# Side-chain changes in a nanobody against an AlpA family transcriptional regulator

The starting design is a 116-residue nanobody (VHH) modelled against an AlpA family transcriptional regulator from Pseudomonadota, whose sequence here may represent a single domain. All structures and binding effects described below are inferred by computation, and none has been measured.

Target: MQMDIDVATQRPHRLIRLAEVKYLSGLCRSAIYARIACGEFPAPRKLGRVSVWVEAEVDQWILDVAQTQKGGNL

Starting design: QLQLVESGGGLVQAGGSMRLSCAASGSFDSNVEGWHRQAPGKQRELVAAIVGDETYYDDSVKGRFTISRDNTKNTVYLQMNSLKVEDTAVYYCARPPSSDYKTRYWGQGTQVTVSS

Backbone model:
């Protein structure tokens, strides 16, 4: 039986660093930061001296981008 | 309530320097601050930003502008050196609330006019 990830399944809360954000989003560092400053990508949180992203927020951004392309918007 | 107030704008000759300030009142959880500008008849454009401990600059201002933060005063600065006539614009600071990156608070703007 092939394992599927059900979108309705409650996701674990993961904090991720820039390297994984780049991997998941397909964006380079400068594109990520520019989008954040323009309100077009999830902002990181500060955890001590490091910046971390909530993975679920990045995942939601990916879904939103897919929806915008389907609807003919950016 | 979150409010942002820009100051430090004015008239300056080309080649000159100017420092803008953006004072925030209220609490911000996010570590993102940005400076944007809007020249007459143009769309507002991002100039510089701080995201966490990293900075971003538009190519048109790299090496001339420096963004910095003073967390003890809840204030963000934009140091502008080697100013050019094309830097003439209304400058706005912007800051998102903590986790809602689609909502941003804007200041009222401060005019920077660079004369030749």
């Amino acid at each position: 039986m092939q394992m599927d990830i059900d979108v309705a399944t409650q996701r674990p809360h993961r904090l991720i660093r820039l390297a994984e954000v780049k991997y998941l989003s397909g964006l380079c560092r400068s594109a990520i930061y520019a989008r954040i400053a323009c309100g077009e990508f999830p902002a990181p949180r500060k955890l001590g001296r490091v910046s971390v992203w909530v993975e679920a927020e990045v995942d939601q951004w990916i879904l939103d981008v897919a929806q915008t392309q389907k609807g003919g918007n950016l | 309530q979150l409010q942002l107030v820009e100051s430090g704008g004015g008239l300056v000759q080309a080649g000159g320097s100017m420092r803008l300030s953006c004072a925030a009142s209220g609490s911000f959880d996010s570590n993102v601050e940005g400076w944007h500008r809007q020249a007459p008849g143009k769309q507002r454009e991002l100039v510089a930003a701080i995201v966490g401990d990293e900075t971003y600059y538009d190519d048109s201002v790299k090496g001339r502008f420096t963004i910095s933060r003073d967390n003890t005063k809840n204030t963000v600065y934009l140091q502008m050196n080697s100013l050019k006539v094309e830097d003439t614009a209304v400058y706005y600071c912007a800051r998102p609330p903590s986790s809602d990156y689609k909502t941003r608070y804007w200041g009222q703007g401060t005019q920077v006019t660079v004369s030749s």

Numbering runs sequentially along each chain and follows no antibody scheme. The binder lies across a target helix and the loop and strand that follow it. Binder Val32 (CDR1), Leu46 (framework), and Val51 and Tyr56 (CDR2) together cover helix residues Tyr33, Ala34, Ile36, Ala37 and Cys38. Binder Asp53 and Glu54 form salt bridges with target Lys46 and Arg29, respectively, while binder Arg69 sits near the like-charged Lys46. In CDR3, Tyr101 rests on the target loop from Gly39 to Pro42, and Arg104 hydrogen-bonds to the backbone at the end of the helix.

Each mutant is made from, and compared with, the best design so far, called the incumbent. All changes are in the binder.

## Glu54Trp

Glu54Trp leaves predicted affinity about the same, and the incumbent stays. The glutamate pairs with target Arg29 and leans on Tyr33. Tryptophan cannot form that salt bridge, which suggests the bridge is dispensable, although the mutant's placement is too uncertain to show what replaces it.

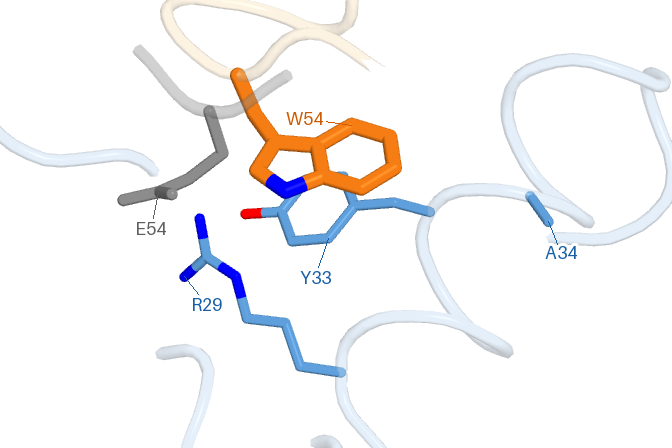
Glu54Trp is shown with the old side chain in gray, the new one in orange, and target Arg29, Tyr33 and Ala34 in blue. Here and below, any dashes link polar atoms that lie close in one sampled model; the text counts only contacts that most of the models share.

## Asn31Asp/Gly52Leu/Lys102Arg

The combination Asn31Asp/Gly52Leu/Lys102Arg is predicted to be harmless but brings no gain, so it is not kept. The original residues make only glancing contact: Asn31 with target Pro44 to Lys46 and Ser51, Gly52 with Ser51, and Lys102 with Gly39 and Asp64. The mutant has no reliable modelled arrangement, and opposing effects could be cancelling.

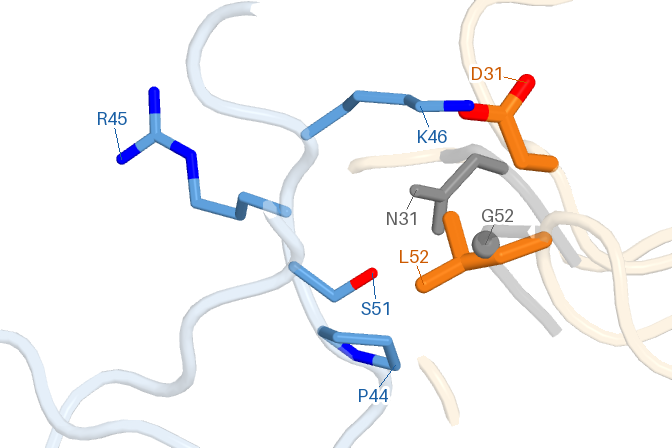
Gly52Leu and Asn31Asp appear beside target Pro44, Arg45, Lys46 and Ser51.

## Asn31Asp

With Asn31Asp alone, predicted affinity is essentially unchanged, and the starting design remains the incumbent. An acid might be expected to suit target Arg45 and Lys46, but the asparagine only brushes them, and the aspartate's position cannot be established.

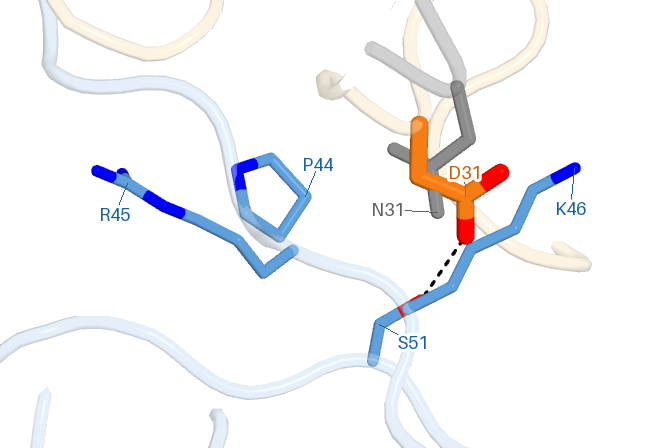
Asn31Asp is drawn with target Pro44, Arg45, Lys46 and Ser51.

## Lys102Leu

Lys102Leu is predicted to be harmful and is dropped. The lysine only grazes target Gly39 and Asp64, and the mutant cannot be placed with confidence, so contacts do not explain the loss. A charged side chain may suit this edge better than a hydrophobic one.

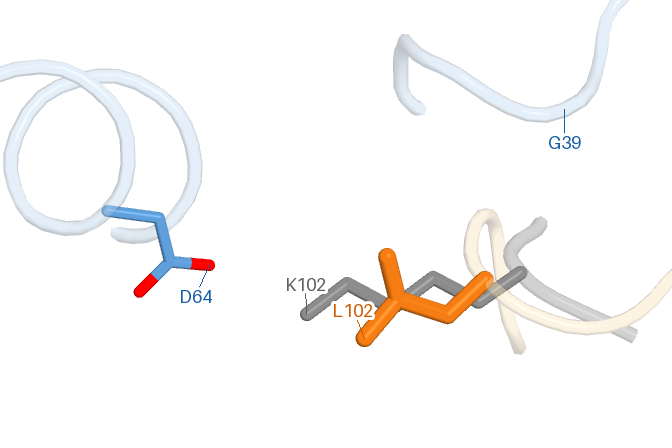
Lys102Leu is shown near target Gly39 and Asp64.

## Tyr56Thr

Predicted affinity holds roughly steady with Tyr56Thr, which is not adopted. The tyrosine lies against target Ala34, whereas the shorter threonine makes no persistent contact. Elsewhere, binder Ala49 meets target Ala37, binder Leu46 leaves Ala34, and binder Arg69 is no longer close to Lys46. These gains and losses may offset one another.

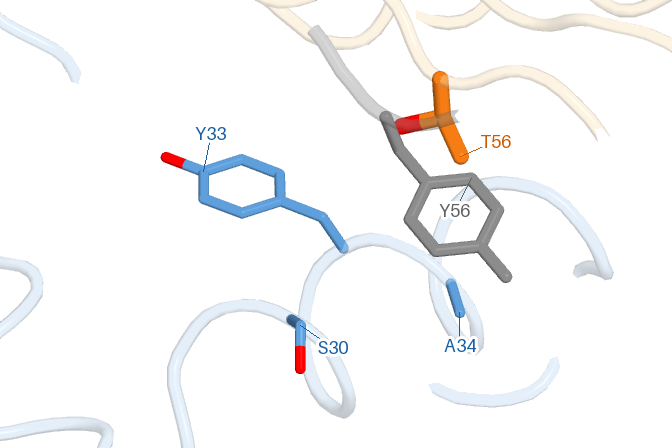
Tyr56Thr appears with target Ser30, Tyr33 and Ala34.

## Tyr101Trp

Predicted affinity increases with Tyr101Trp, and this mutant becomes the incumbent. Tryptophan keeps the tyrosine's contacts with target Gly39, Glu40, Phe41 and Pro42 and extends to Ala43. Binder Asn31 also gains a hydrogen bond to the backbone of target Pro44. The broader indole ring probably helps by covering more of the loop, where glycine and proline offer surfaces suited to a flat aromatic group.

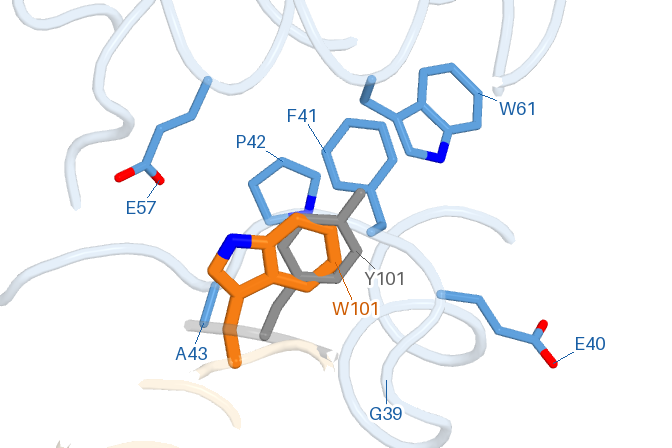
Tyr101Trp is shown with target Gly39 to Ala43, Glu57 and Trp61.

## Glu54Asp

Glu54Asp is predicted to be helpful and joins Trp101 in the incumbent. Shortening the acid by a methylene gives up the salt bridge with target Arg29, but adds a hydrogen bond to Tyr33 while preserving packing against it. Arg29 now hydrogen-bonds to the backbone of binder Thr55. Hydrogen bonds from a short side chain and the backbone may be worth more here than an ion pair between long, flexible side chains.

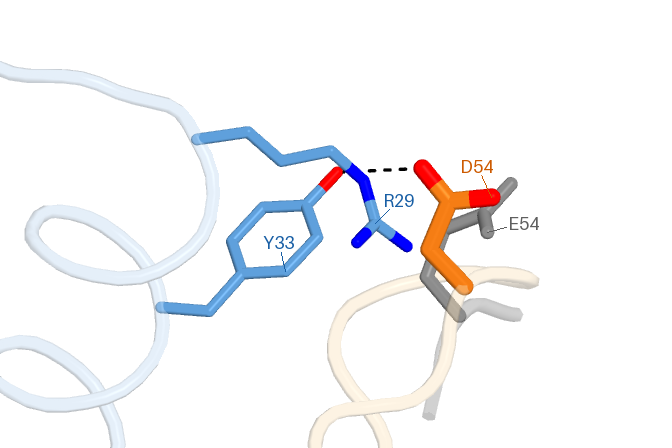
Glu54Asp is drawn beside target Arg29 and Tyr33.

## Val51Ile

Val51Ile makes little difference to predicted affinity, so valine stays. Both β-branched residues sit against target Tyr33, Ile36 and Pro44. The site appears to accommodate the extra carbon without rewarding it.

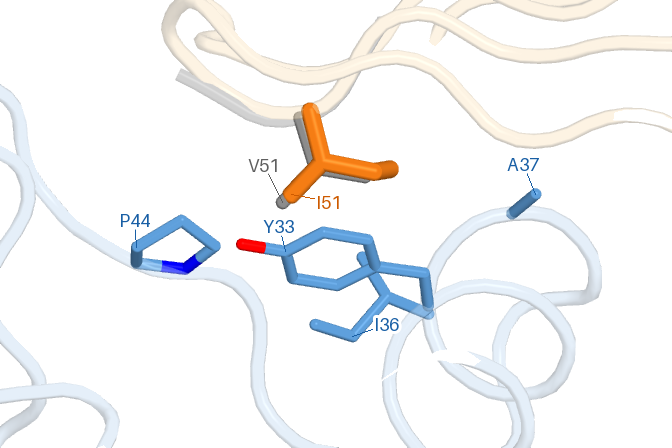
Val51Ile appears among target Tyr33, Ile36, Ala37 and Pro44.

## Trp101Phe

With Trp101Phe, predicted affinity decreases, and tryptophan is retained. Phenylalanine still touches target Gly39, Phe41 and Pro42 but loses Glu40 and Ala43. Taken with the tyrosine result, this suggests that the area of the ring matters beyond its aromatic character.

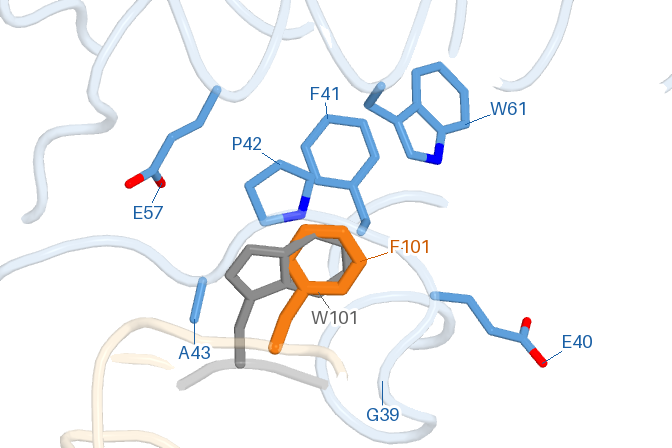
Trp101Phe is shown with target Gly39 to Ala43, Glu57 and Trp61.

## Asn31Ser/Asp54Pro/Tyr56Arg

Asn31Ser/Asp54Pro/Tyr56Arg is predicted to be very harmful and is discarded. In the incumbent, Asn31 contacts target Lys46, Asp54 hydrogen-bonds to Tyr33, and Tyr56 covers Ser30 and Ala34. No dependable structure emerges for the mutant complex. Proline cannot supply the aspartate's hydrogen bond, and arginine may bring positive charge near target Arg29, but no single change can be blamed.

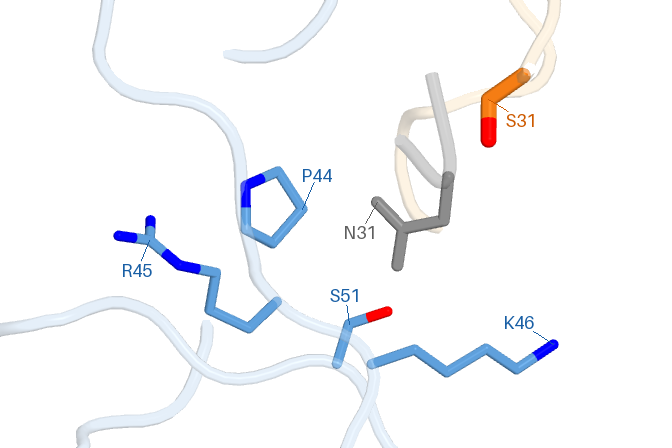
Asn31Ser is drawn with target Pro44, Arg45, Lys46 and Ser51, with the mutant laid onto the incumbent's pose.

## Ser98Pro

Ser98Pro increases predicted affinity and is carried forward with Asp54 and Trp101. Neither serine nor proline makes a lasting target contact in this comparison, so contacts do not account for the gain. Because proline restricts backbone rotation, it may hold CDR3 in a shape suited to the target.

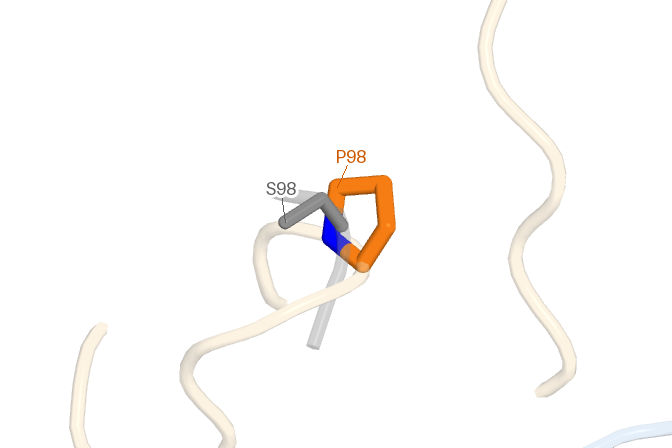
Ser98Pro is shown with no target residue close enough to draw.

## Val51Trp/Gly52Thr/Thr55Trp

Predicted affinity decreases sharply for Val51Trp/Gly52Thr/Thr55Trp, leaving the incumbent in place. Trp51 lies against target Arg29 and Tyr33, abandoning the valine's contacts with Ile36 and Pro44. Thr52, like glycine, only skims target Ser51, and Trp55 loses the backbone hydrogen bond to Arg29. Binder Asp54 also parts from Tyr33, although binder Val32 gains contact with Tyr33 and Ala37. The added bulk plausibly displaces CDR2, but the individual contributions cannot be separated.

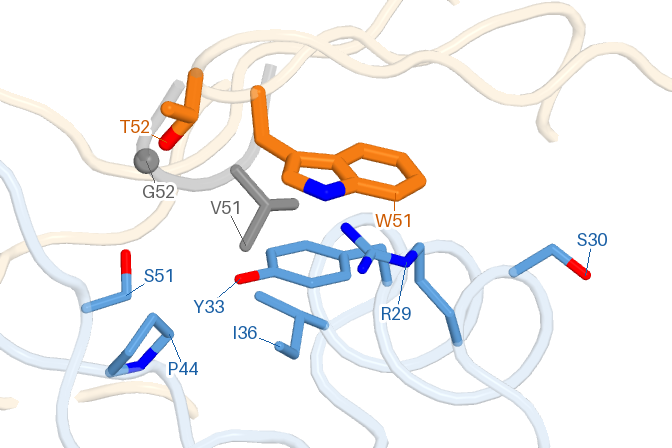
Val51Trp and Gly52Thr appear with target Arg29, Ser30, Tyr33, Ile36, Pro44 and Ser51.

## Gly52Leu

On its own, Gly52Leu is predicted to be harmful, and glycine stays. The contacts do not explain this: leucine packs against target Pro44 and Ser51, where glycine scarcely reaches Ser51, and binder Arg69 no longer sits near target Lys46. The CDR2 turn may prefer glycine's backbone freedom. If so, that cost is masked or absent in the earlier, neutral Asn31Asp/Gly52Leu/Lys102Arg mutant.

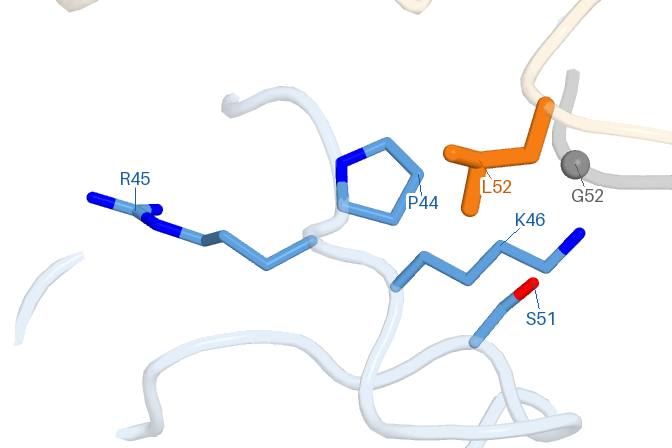
Gly52Leu is drawn beside target Pro44, Arg45, Lys46 and Ser51.

## Val51Ile with Pro98 present

Repeated on the current incumbent, Val51Ile is again predicted to be harmless, with no gain, and is not kept. Isoleucine preserves the contacts with target Tyr33, Ile36 and Pro44. Binder Tyr56 additionally reaches Tyr33, without evident benefit.

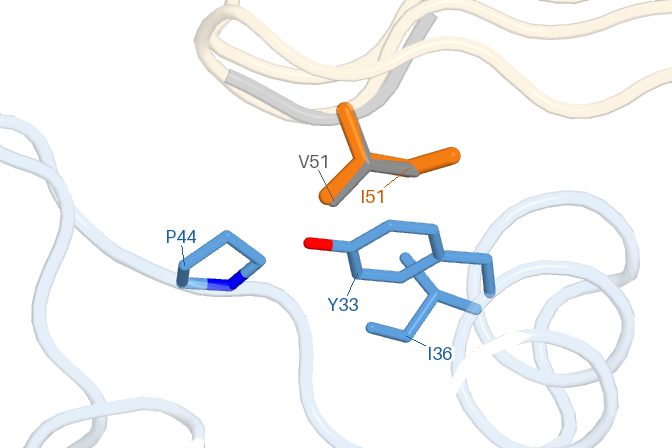
Val51Ile is shown with target Tyr33, Ile36 and Pro44.

## Lys102Arg

Lys102Arg leaves predicted affinity about level, and the incumbent stands. Lysine makes marginal contact with target Gly39, as arginine does with Gly39 and Asp64. Alongside the leucine result, this fits a preference for a positive, or at least polar, side chain.

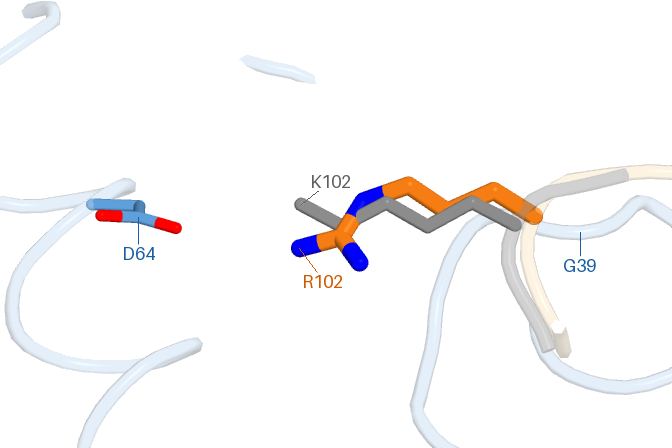
Lys102Arg appears near target Gly39 and Asp64.

## Val32Leu

Val32Leu decreases predicted affinity and is set aside. Both residues rest on target Ile36, so the contact itself offers no explanation. The longer, differently branched leucine may fit this space less comfortably than valine.

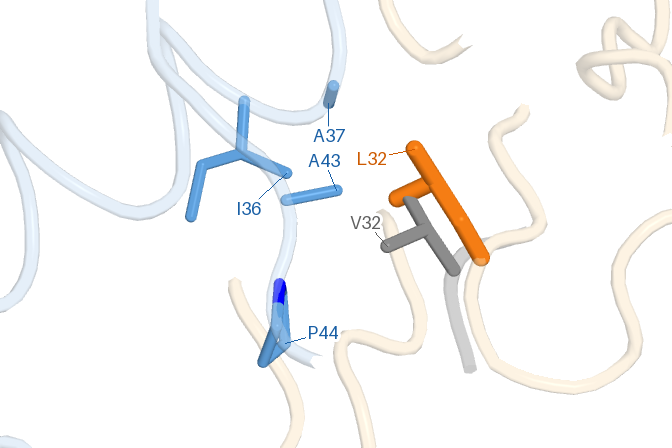
Val32Leu is drawn with target Ile36, Ala37, Ala43 and Pro44.

## Val51Ile/Pro96Ile/Arg104Ile

Together, Val51Ile/Pro96Ile/Arg104Ile are predicted to be helpful, and the mutant becomes the incumbent. Ile51 keeps the valine's partners, while Ile96 reaches target Ala37 from a position where proline has no stable contact. Ile104 exchanges the arginine's hydrogen bonds to the backbone of target Ile36 and Ala37 for packing against Cys38 and Gly39. Binder Tyr56 gains contact with Tyr33, and binder Asn31 loses contact with Lys46. Since Val51Ile alone is neutral, hydrophobic cover of the helix end by CDR3 is a likely explanation, though neither CDR3 change is tested separately.

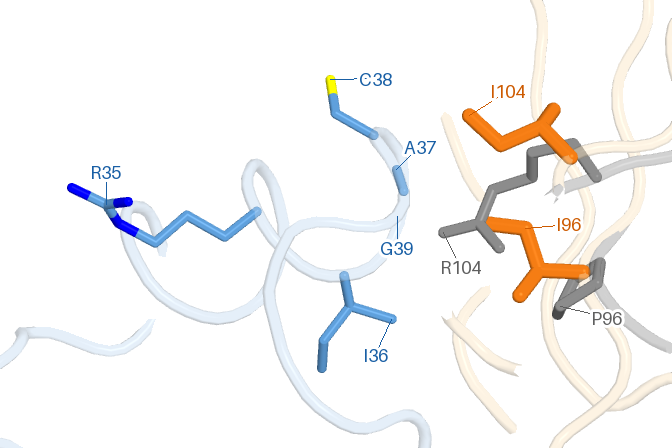
Arg104Ile and Pro96Ile are shown with target Arg35 to Gly39.

## The resulting design

The best design overall carries Val51Ile/Glu54Asp/Pro96Ile/Ser98Pro/Tyr101Trp/Arg104Ile. Its predicted affinity is far higher than that of the starting design, and its interface is modelled with confidence. In this complex, binder Pro98 also lies against target Arg45 and hydrogen-bonds to it through the proline's backbone.

Final design: QLQLVESGGGLVQAGGSMRLSCAASGSFDSNVEGWHRQAPGKQRELVAAIIGDDTYYDDSVKGRFTISRDNTKNTVYLQMNSLKVEDTAVYYCARIPPSDWKTIYWGQGTQVTVSS

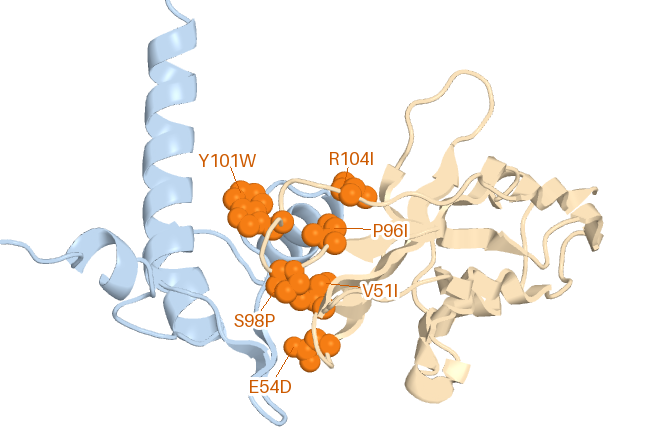
The whole final complex shows the target in pale blue and the binder in pale orange, with side chains that differ from the start as orange spheres.

## What this target wants from a binder

The predictions favor aliphatic side chains over the target helix and a broad aromatic ring on the following loop. On the binder, this means valine at 32 against target Ile36, valine or isoleucine at 51 against Tyr33, Ile36 and Pro44, and tryptophan at 101 across Gly39 to Ala43. Isoleucines at 96 and 104, favored as part of a combination, cover Ala37 to Gly39. Among polar contacts, the predictions favor aspartate at 54 for target Tyr33, with the backbone of binder Thr55 engaging Arg29. Binder Leu46 on the helix and Asp53 paired with Lys46 also belong to the interface, though neither is varied.

Where direct contact is sparse, the predictions favor glycine at binder position 52, proline at 98, and lysine or arginine at 102. They argue against leucine at 32, 52 or 102, smaller rings at 101, several bulky changes in CDR2 at once, and the Asn31Ser/Asp54Pro/Tyr56Arg combination. Neither added contact nor a nearby opposite charge guarantees higher predicted affinity, which appears to depend on how well each side chain fits both the target and its own loop.